User: What surface does this nanobody cover on its target, a putative glutamine amidotransferase from Actinomycetota?

Target: MTRPRVIIPARFAASASALRYAALVTARALSAAVLRAGAEPLAVHPDSPDDLEQRFGFADGVLLPGGGDLDPGCYGQRILSDTVYDVDAEQDLFDLAVAEWALATGRPLFAVCRGLHVVNVALGGTLEQDMGPGAHRDLVHGITTCEGPMTVSCFHHQRIATLGRGLSPIAFAKDRTIEAVRAVSARGWFLGVQWHPEDTAHTDPAQQRLFAEFAAACQTRSASTLPPSQVAPTWQ

Starting nanobody: QLQLVESGGGLVQAGGSMRLSCAASGSISNYIMGWHRQAPGKQRELVAAILNDVTNYDDSVKGRFTISRDNTKNTVYLQMNSLKVEDTAVYYCARQGSFLTPGDYWGQGTQVTVSS

Co-folded model of the target and the binder:
Amino acid sequence: MTRPRVIIPARFAASASALRYAALVTARALSAAVLRAGAEPLAVHPDSPDDLEQRFGFADGVLLPGGGDLDPGCYGQRILSDTVYDVDAEQDLFDLAVAEWALATGRPLFAVCRGLHVVNVALGGTLEQDMGPGAHRDLVHGITTCEGPMTVSCFHHQRIATLGRGLSPIAFAKDRTIEAVRAVSARGWFLGVQWHPEDTAHTDPAQQRLFAEFAAACQTRSASTLPPSQVAPTWQ
Amino acid sequence: QLQLVESGGGLVQAGGSMRLSCAASGSISNYIMGWHRQAPGKQRELVAAILNDVTNYDDSVKGRFTISRDNTKNTVYLQMNSLKVEDTAVYYCARQGSFLTPGDYWGQGTQVTVSS
């Protein structure tokens, strides 16, 4: 049985332990959660948004990981808060292109924290640049879902302000923060979450199940023939 | 198979009010229920969603529209006040899928027409 291949854009890092130079990194807990789910995590170089089909046509799914803040220019704003941090225009350009490519080609897409922001912005949405101190950073808190309450590990200071085209919320925090979204009428499987399921997935079956559902979607992707839509996908 | 039936649509003058109802043939408890709309030539868009006591609204309708639910009647409502010509659309009720329960159920829609 062939493991589905999941590409994960790596993060640019100025340094890493035991390396003399700048590095490309992927969160180990994230890769481990993908492996436990039965998929093969493939960290990829986040360079050049061109020719994504040539580079990644082999991919059975895409995971957009956490990271620094998007440049507010990506959603038509100037920087309005001094808490905006770790902006990298090259990373933004690549991640936005990968999100658009995955959605357009119907590849399963799982977007985590910054990854959710990337997908939201790619679909014309916006972000709240700073939620204020202590709201959703370094916290374990409850969210409301259709499957019942869920305890999640948060590490973010931004959130969705305006939802991108064709996105629909499926989970909320007490303060009405959108914690998870799906795509309506998408070509393929999509899940976006605002928290970090990888932080606790090794001990919390509810968090690991998100990776399992993603991996299952990657396994079955090629078995489906989607009918031509008379309504264009709500994202372009 | 869950059935959703919208009612309450029709013609209304700008500035007026209208209440849409969506009757479900089965339980809506602990599901996200939503109202979506589609204007001619446009993509379907979320108007309002509700999960338990938590509501979410599109910015274009905040302060004018209110979503509510009655789980004992398996019914969802959309109260629409201060209606504008731009609110003209077919309004669809949905029981939306979730992480682990994929699949949306949609009603057939009800036309709302706001005349100037």

Advisor: It covers a patch of strands and loops, mainly target Thr144 to Glu147 and Ser168 to Val184. Binder Phe99, in CDR3, sits among hydrophobic target residues including Met150, Ile170, Leu191 and Trp195, while CDR2 lies over target Phe172. Numbering is sequential along each chain, not an antibody scheme. Every structure and effect described here is computed rather than measured.

User: What's the likely effect of p.Ser98Tyr?

Advisor: Likely a loss in binding. Binder Ser98, in CDR3, rests against target Cys146 and hydrogen bonds to Glu147. Tyrosine may be unable to keep that bond, but the variant cannot be placed reliably, so the cause is uncertain. The starting design remains the template, the best so far, on which each round builds.

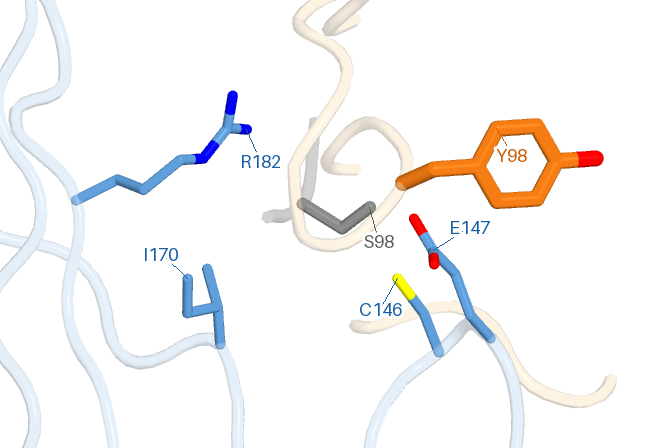
The p.Ser98Tyr site, with the old side chain gray, the new one orange, and target Cys146, Glu147, Ile170 and Arg182 blue. The close-ups each come from a single predicted structure, whose polar contacts are dashed; a bond that most other predictions lack is treated as absent in the text.

User: Does p.Leu100Gln/p.Thr101Ser improve affinity for the target?

Advisor: Yes, predicted affinity improves. In CDR3, Gln100 keeps leucine's packing and backbone hydrogen bond with target Glu147 but leaves Arg209. Binder residue 101 only grazes Glu147 either way. New hydrogen bonds join binder Gln96 to the target Pro169 backbone, and the binder Phe99 backbone to target Glu147. The loop may settle better, though neither mutation can be credited alone. Both enter the template.

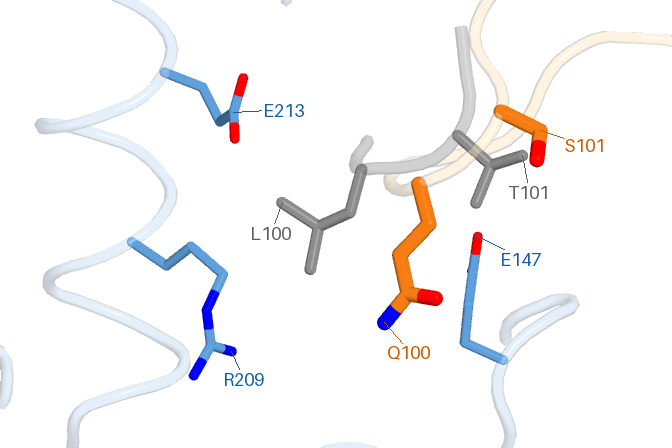
The p.Leu100Gln/p.Thr101Ser sites with target Glu147, Arg209 and Glu213.

User: Is p.Gly103Tyr something I'd regret ordering, binding-wise?

Advisor: Probably; predicted binding gets much worse. Gly103, in CDR3, has no consistent contact with the target, and the variant has no dependable pose, so contacts don't explain the drop. The template stays.

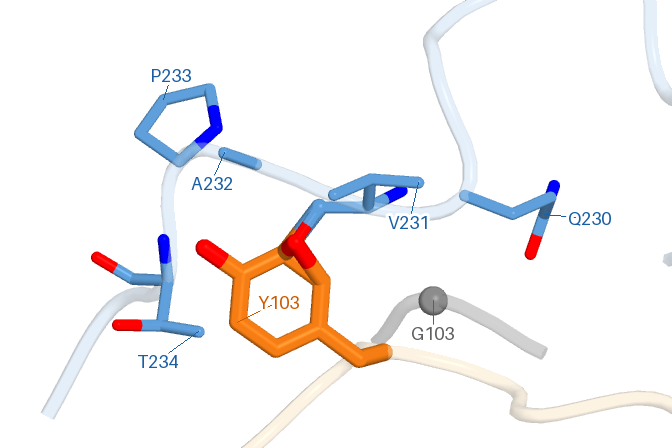
The p.Gly103Tyr site with target Gln230 through Thr234.

User: How does p.Ile32Glu/p.Asn56Ala look for binding?

Advisor: Very poor; modelled binding deteriorates sharply. Ile32, in CDR1, lies against target Cys146 and Ile170, and Asn56, in CDR2, against target Phe172 and Ile178. The variant's placement is uncertain. A charge on that nonpolar surface could be costly, as could a shorter side chain at 56. Neither is kept.

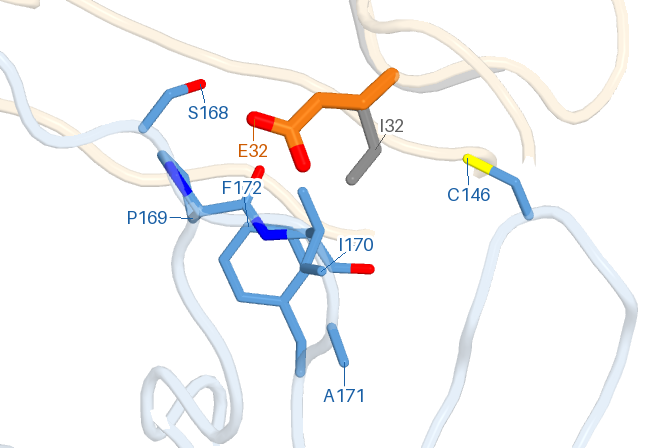
The p.Ile32Glu site, laid onto the template's pose, with target Cys146 and Ser168 through Phe172.

User: What should I expect from p.Gln100Thr?

Advisor: Likely no real change in binding. Threonine preserves this CDR3 position's packing and backbone hydrogen bond with target Glu147 and adds another hydrogen bond to it. Binder Phe99 also gains contacts with target Glu147 and Arg182. These additions bring no clear benefit, and the template keeps Gln100.

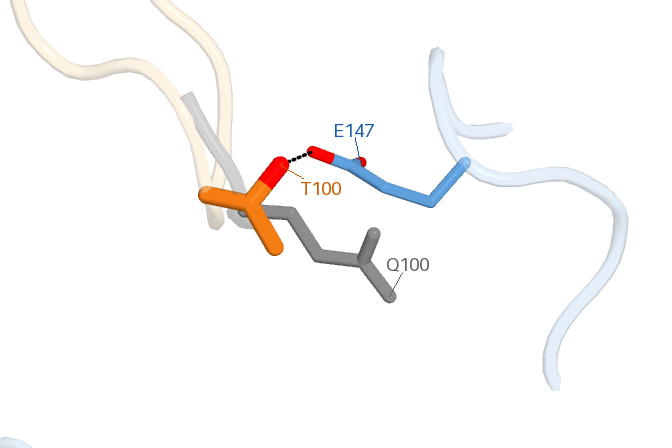
The p.Gln100Thr site with target Glu147.

User: Can you tell me whether p.Asn56Ile/p.Ser98Tyr improves affinity?

Advisor: No, predicted affinity drops steeply. In the template, Asn56 touches target Phe172 and Ile178, while binder Ser98 touches target Cys146 and hydrogen bonds to Glu147 and, through its backbone, Arg182. No trustworthy pose emerges for the variant. Tyr98 is suspect, given the first round, but Ile56 may contribute. Both are dropped.

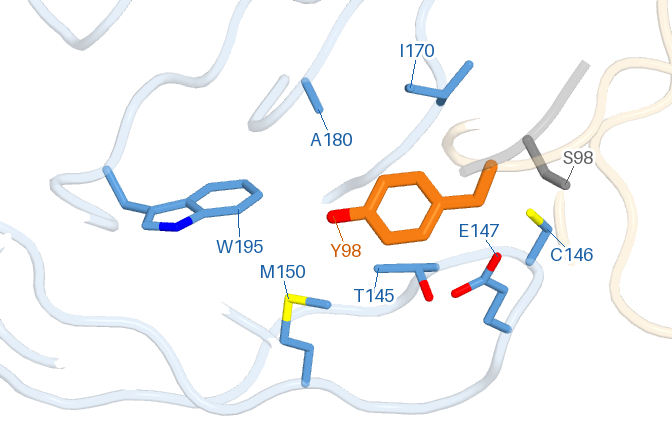
The p.Ser98Tyr site with target residues including Cys146, Glu147, Met150 and Trp195.

User: Would I regret ordering p.Asn56Tyr?

Advisor: No, it greatly improves predicted binding. Tyrosine keeps this CDR2 position's contacts with target Phe172 and Ile178 and also reaches Leu163, packing against it and hydrogen bonding to its backbone. The ring plausibly covers hydrophobic surface that asparagine cannot span, with the hydroxyl securing the far end. Binder Leu46 moves from target Pro169 to Ser168, and binder Gln96 loses its bond to Pro169. Tyr56 joins the template.

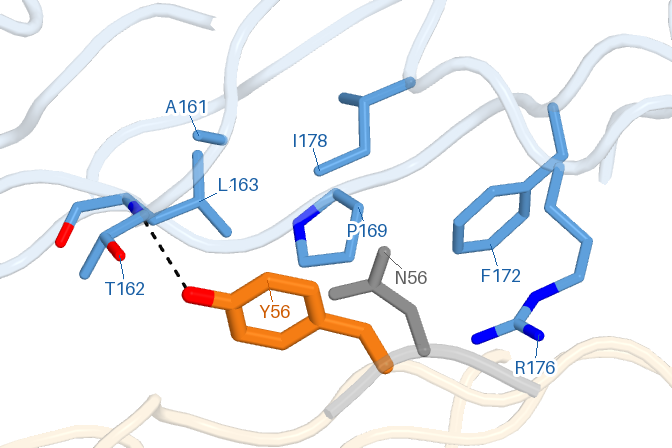
The p.Asn56Tyr site with target residues including Leu163, Phe172 and Ile178.

User: How does binding look with p.Leu51Ser?

Advisor: Promising: computed binding improves. Leu51, in CDR2, touches target Thr144, Thr145, Cys146 and Phe172, whereas serine touches only Phe172. However, binder Asn30 and Tyr31 now meet target Cys146, and binder Ile32 trades Cys146 for target Ala171. The smaller residue may leave room for CDR1 to approach. Ser51 is carried forward.

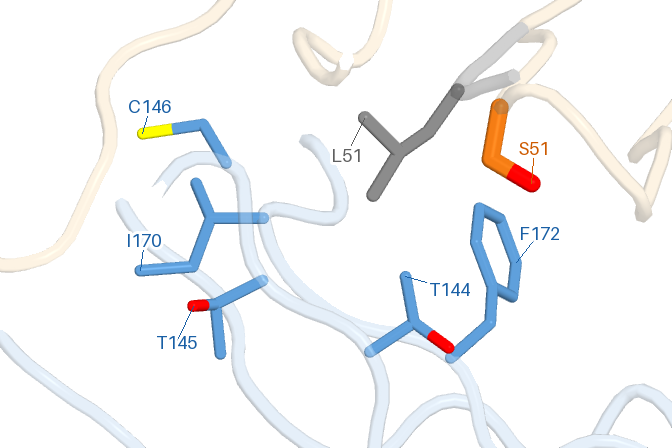
The p.Leu51Ser site with target Thr144 through Cys146, Ile170 and Phe172.

User: What's the likely effect of p.Tyr31Asp/p.Asp53Leu?

Advisor: Likely a large loss in binding. In CDR1, Asp31 scarcely reaches target Cys146, where tyrosine packs. In CDR2, Leu53 only brushes target Thr144 and Lys174, replacing an aspartate with no stable contact. Binder Asn30 also loses Cys146, and binder Ile32 and Phe99 lose target Ala171. Looser CDR1 packing may be responsible, but the mutations aren't tested apart. The template stands.

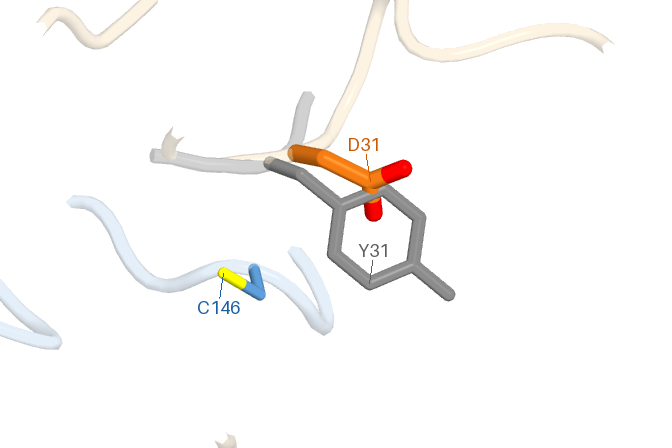
The p.Tyr31Asp site with target Cys146.

User: Does p.Gly103Tyr improve affinity on the current template?

Advisor: No, predicted affinity is steady. Neither residue at this CDR3 position holds a contact with the target, though binder Gln96 loses its hydrogen bond to target Ser168. The contrast with the third round suggests that this mutation's cost depends on the rest of the binder. Gly103 stays.

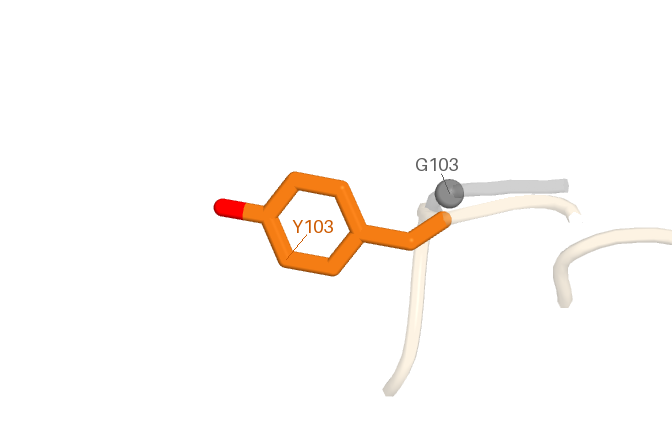
The p.Gly103Tyr site, with no target residue near enough to draw.

User: Is p.Gly97Ser an order I'd regret?

Advisor: Probably; binding is expected to get far worse. Both residues at this CDR3 position merely skim target Ile170, but the binder shifts, separating its Asn30 from target Cys146 and breaking a hydrogen bond from its Thr55 to target Arg176. Glycine may permit a loop shape that serine disfavors, and the template retains it.

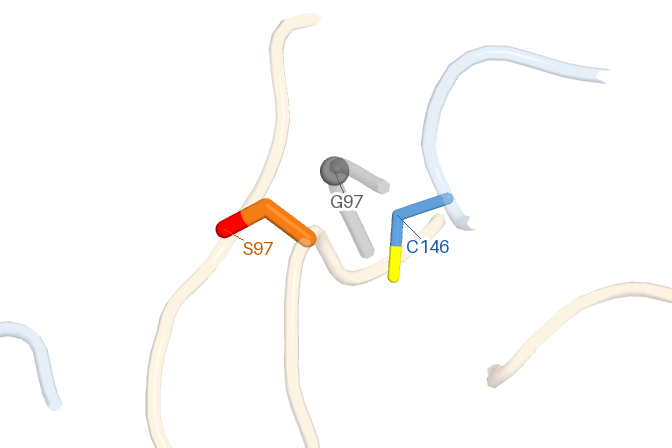
The p.Gly97Ser site with target Cys146, the old binder laid onto the new pose.

User: How does p.Tyr31Trp/p.Val54Tyr look?

Advisor: Poor; predicted binding deteriorates. Binder Trp31 meets target Cys146 as tyrosine does. In CDR2, Tyr54 keeps valine's contacts with target Phe172 and Arg176 and adds Ala173 and Lys174. Yet binder Asn30 loses target Cys146, and binder Ile32 loses target Ala171, so the added bulk may unsettle CDR1. Neither mutation is kept.

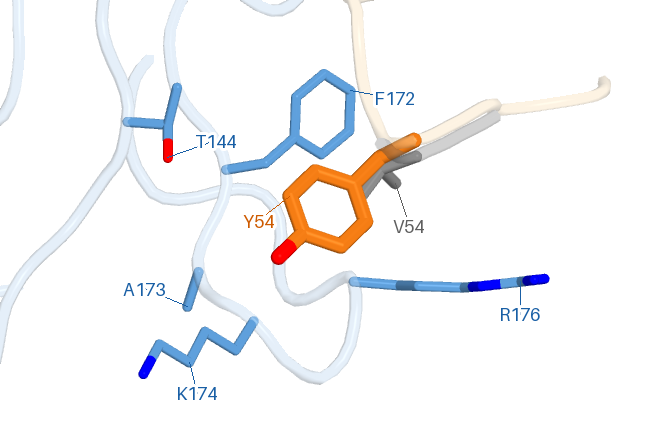
The p.Val54Tyr site with target Thr144, Phe172, Ala173, Lys174 and Arg176.

User: What is p.Ser98Phe/p.Pro102Tyr likely to do?

Advisor: Likely little to binding, although the pose changes. In CDR3, Phe98 gives up serine's backbone bond to target Arg182 for one to Glu147 and enters the hydrophobic site around Ile170, Trp195 and Leu210. Binder Tyr102 exchanges proline's contact with target Arg182 for Glu147 and Arg209, hydrogen bonding to the latter. Losses elsewhere, including binder Asn30 against target Cys146 and a bond from binder Thr55 to target Arg176, may cancel the gains. The template is unchanged.

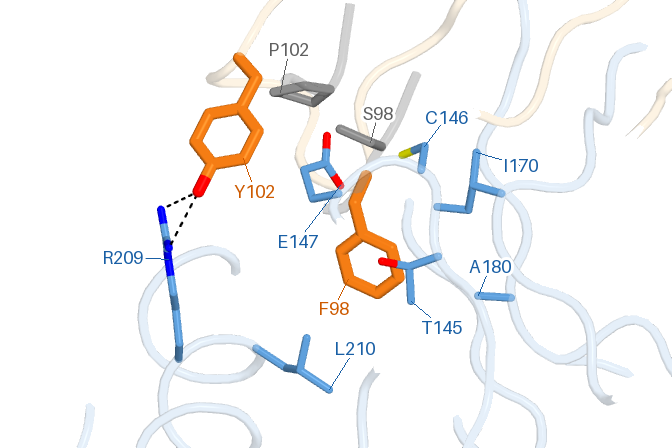
The p.Ser98Phe/p.Pro102Tyr sites with target residues including Glu147, Ile170, Arg209 and Leu210.

User: Would p.Tyr31Trp/p.Tyr56Phe raise affinity?

Advisor: No, modelled affinity drops. Binder Trp31 still touches target Cys146. Binder Phe56 retains the packing with target Leu163, Phe172 and Ile178 but lacks the hydroxyl that bonds to the Leu163 backbone. Binder Ala49 and Ser51 also lose their packing. That hydroxyl may matter, although Trp31 appears in both this and another losing pair and could share the blame. Both tyrosines stay.

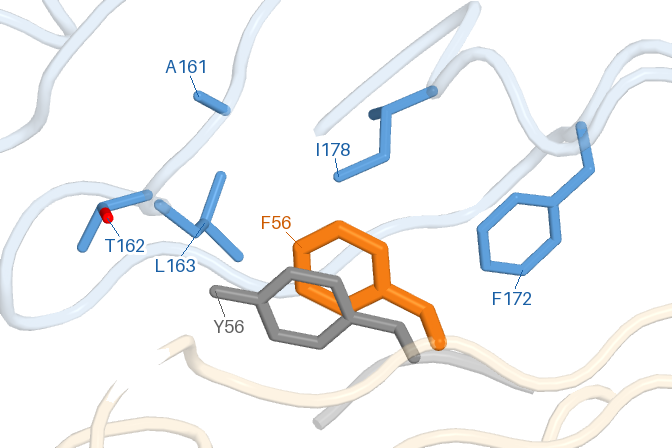
The p.Tyr56Phe site with target Ala161 through Leu163, Phe172 and Ile178.

User: Binding-wise, would I regret p.Tyr56Ser/p.Gln96Leu?

Advisor: Probably; computed binding gets much worse. Binder Ser56 loses all of tyrosine's contacts and only grazes target Leu167. In CDR3, Leu96 cannot make glutamine's hydrogen bond to target Ser168 and lies against Val184 instead. The whole binder shifts, plausibly because two anchors go at once. The template stays as it is.

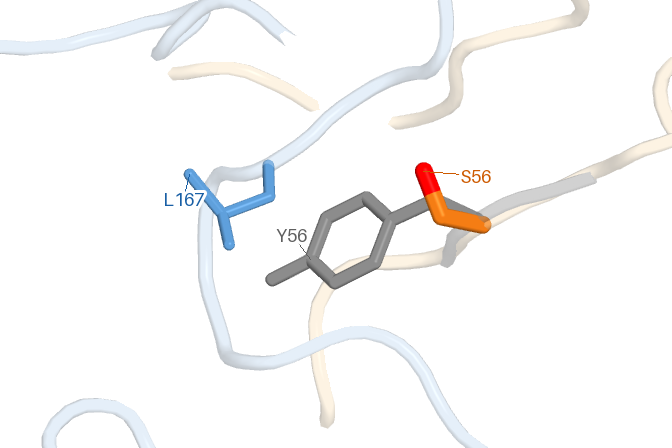
The p.Tyr56Ser site with target Leu167, the old binder laid onto the new pose.

User: How does p.Ile32Val/p.Gln96His look for binding?

Advisor: Promising: predicted binding improves. In CDR1, Val32 keeps target Ile170 and Phe172 and swaps Ala171 for Pro169. In CDR3, His96 preserves the hydrogen bond to target Ser168, packs against Ser168 and Pro169, and bonds to the Pro169 backbone. Binder Asn30 gains a backbone-to-backbone hydrogen bond with target Cys146. A polar ring may suit this strand by offering both packing and hydrogen bonds, but the gain belongs to the pair. Both enter the template.

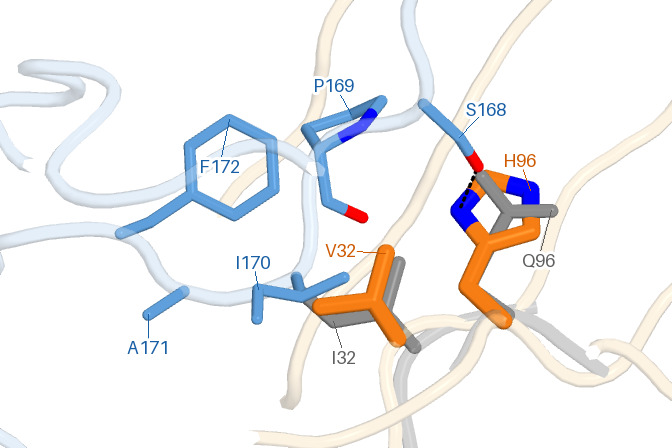
The p.Ile32Val/p.Gln96His sites with target Ser168 through Phe172.

User: Which design ranks best overall?

Advisor: The one carrying p.Ile32Val/p.Leu51Ser/p.Asn56Tyr/p.Gln96His/p.Leu100Gln/p.Thr101Ser, which is predicted to bind far better than the start.

Its sequence: QLQLVESGGGLVQAGGSMRLSCAASGSISNYVMGWHRQAPGKQRELVAAISNDVTYYDDSVKGRFTISRDNTKNTVYLQMNSLKVEDTAVYYCARHGSFQSPGDYWGQGTQVTVSS

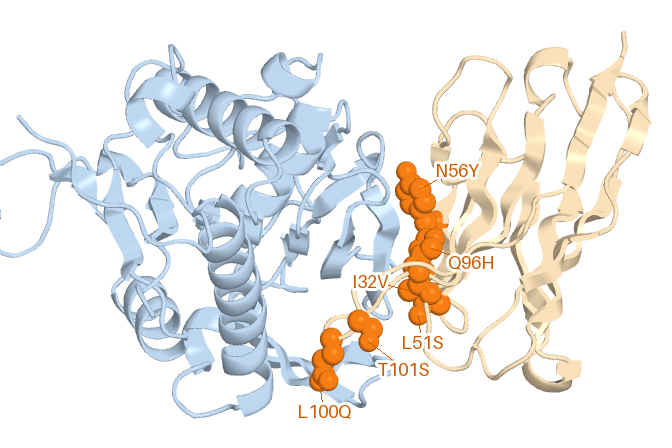
The whole final complex, with the target pale blue, the binder pale orange, and side chains that differ from the start as orange spheres.

User: What does this target want from a binder?

Advisor: The predictions favor two aromatic anchors. Binder Phe99, never itself mutated here, occupies the hydrophobic site around target Met150, Ile170 and Trp195. Binder Tyr56 spans target Leu163, Phe172 and Ile178 and adds a hydrogen bond to the target backbone.

Around these, they favor small binder residues, serine at 51 and glycine at 97, with tyrosine at 31 against target Cys146. A compact nonpolar residue at binder position 32 pairs well with histidine at 96 along target Ser168 to Phe172. Binder Ser98 and either glutamine or threonine at 100 engage target Glu147, while binder Thr55 holds target Arg176.

They argue against serine at binder position 97, tyrosine at 98 and, depending on the background, tyrosine at 103. On the weaker evidence of paired mutations, they also discourage acidic residues at 31 or 32, extra bulk at 31 and 54 together, and giving up the hydrogen bonds at 56 and 96. Extra contacts at one position count for little in these predictions when existing ones are lost elsewhere.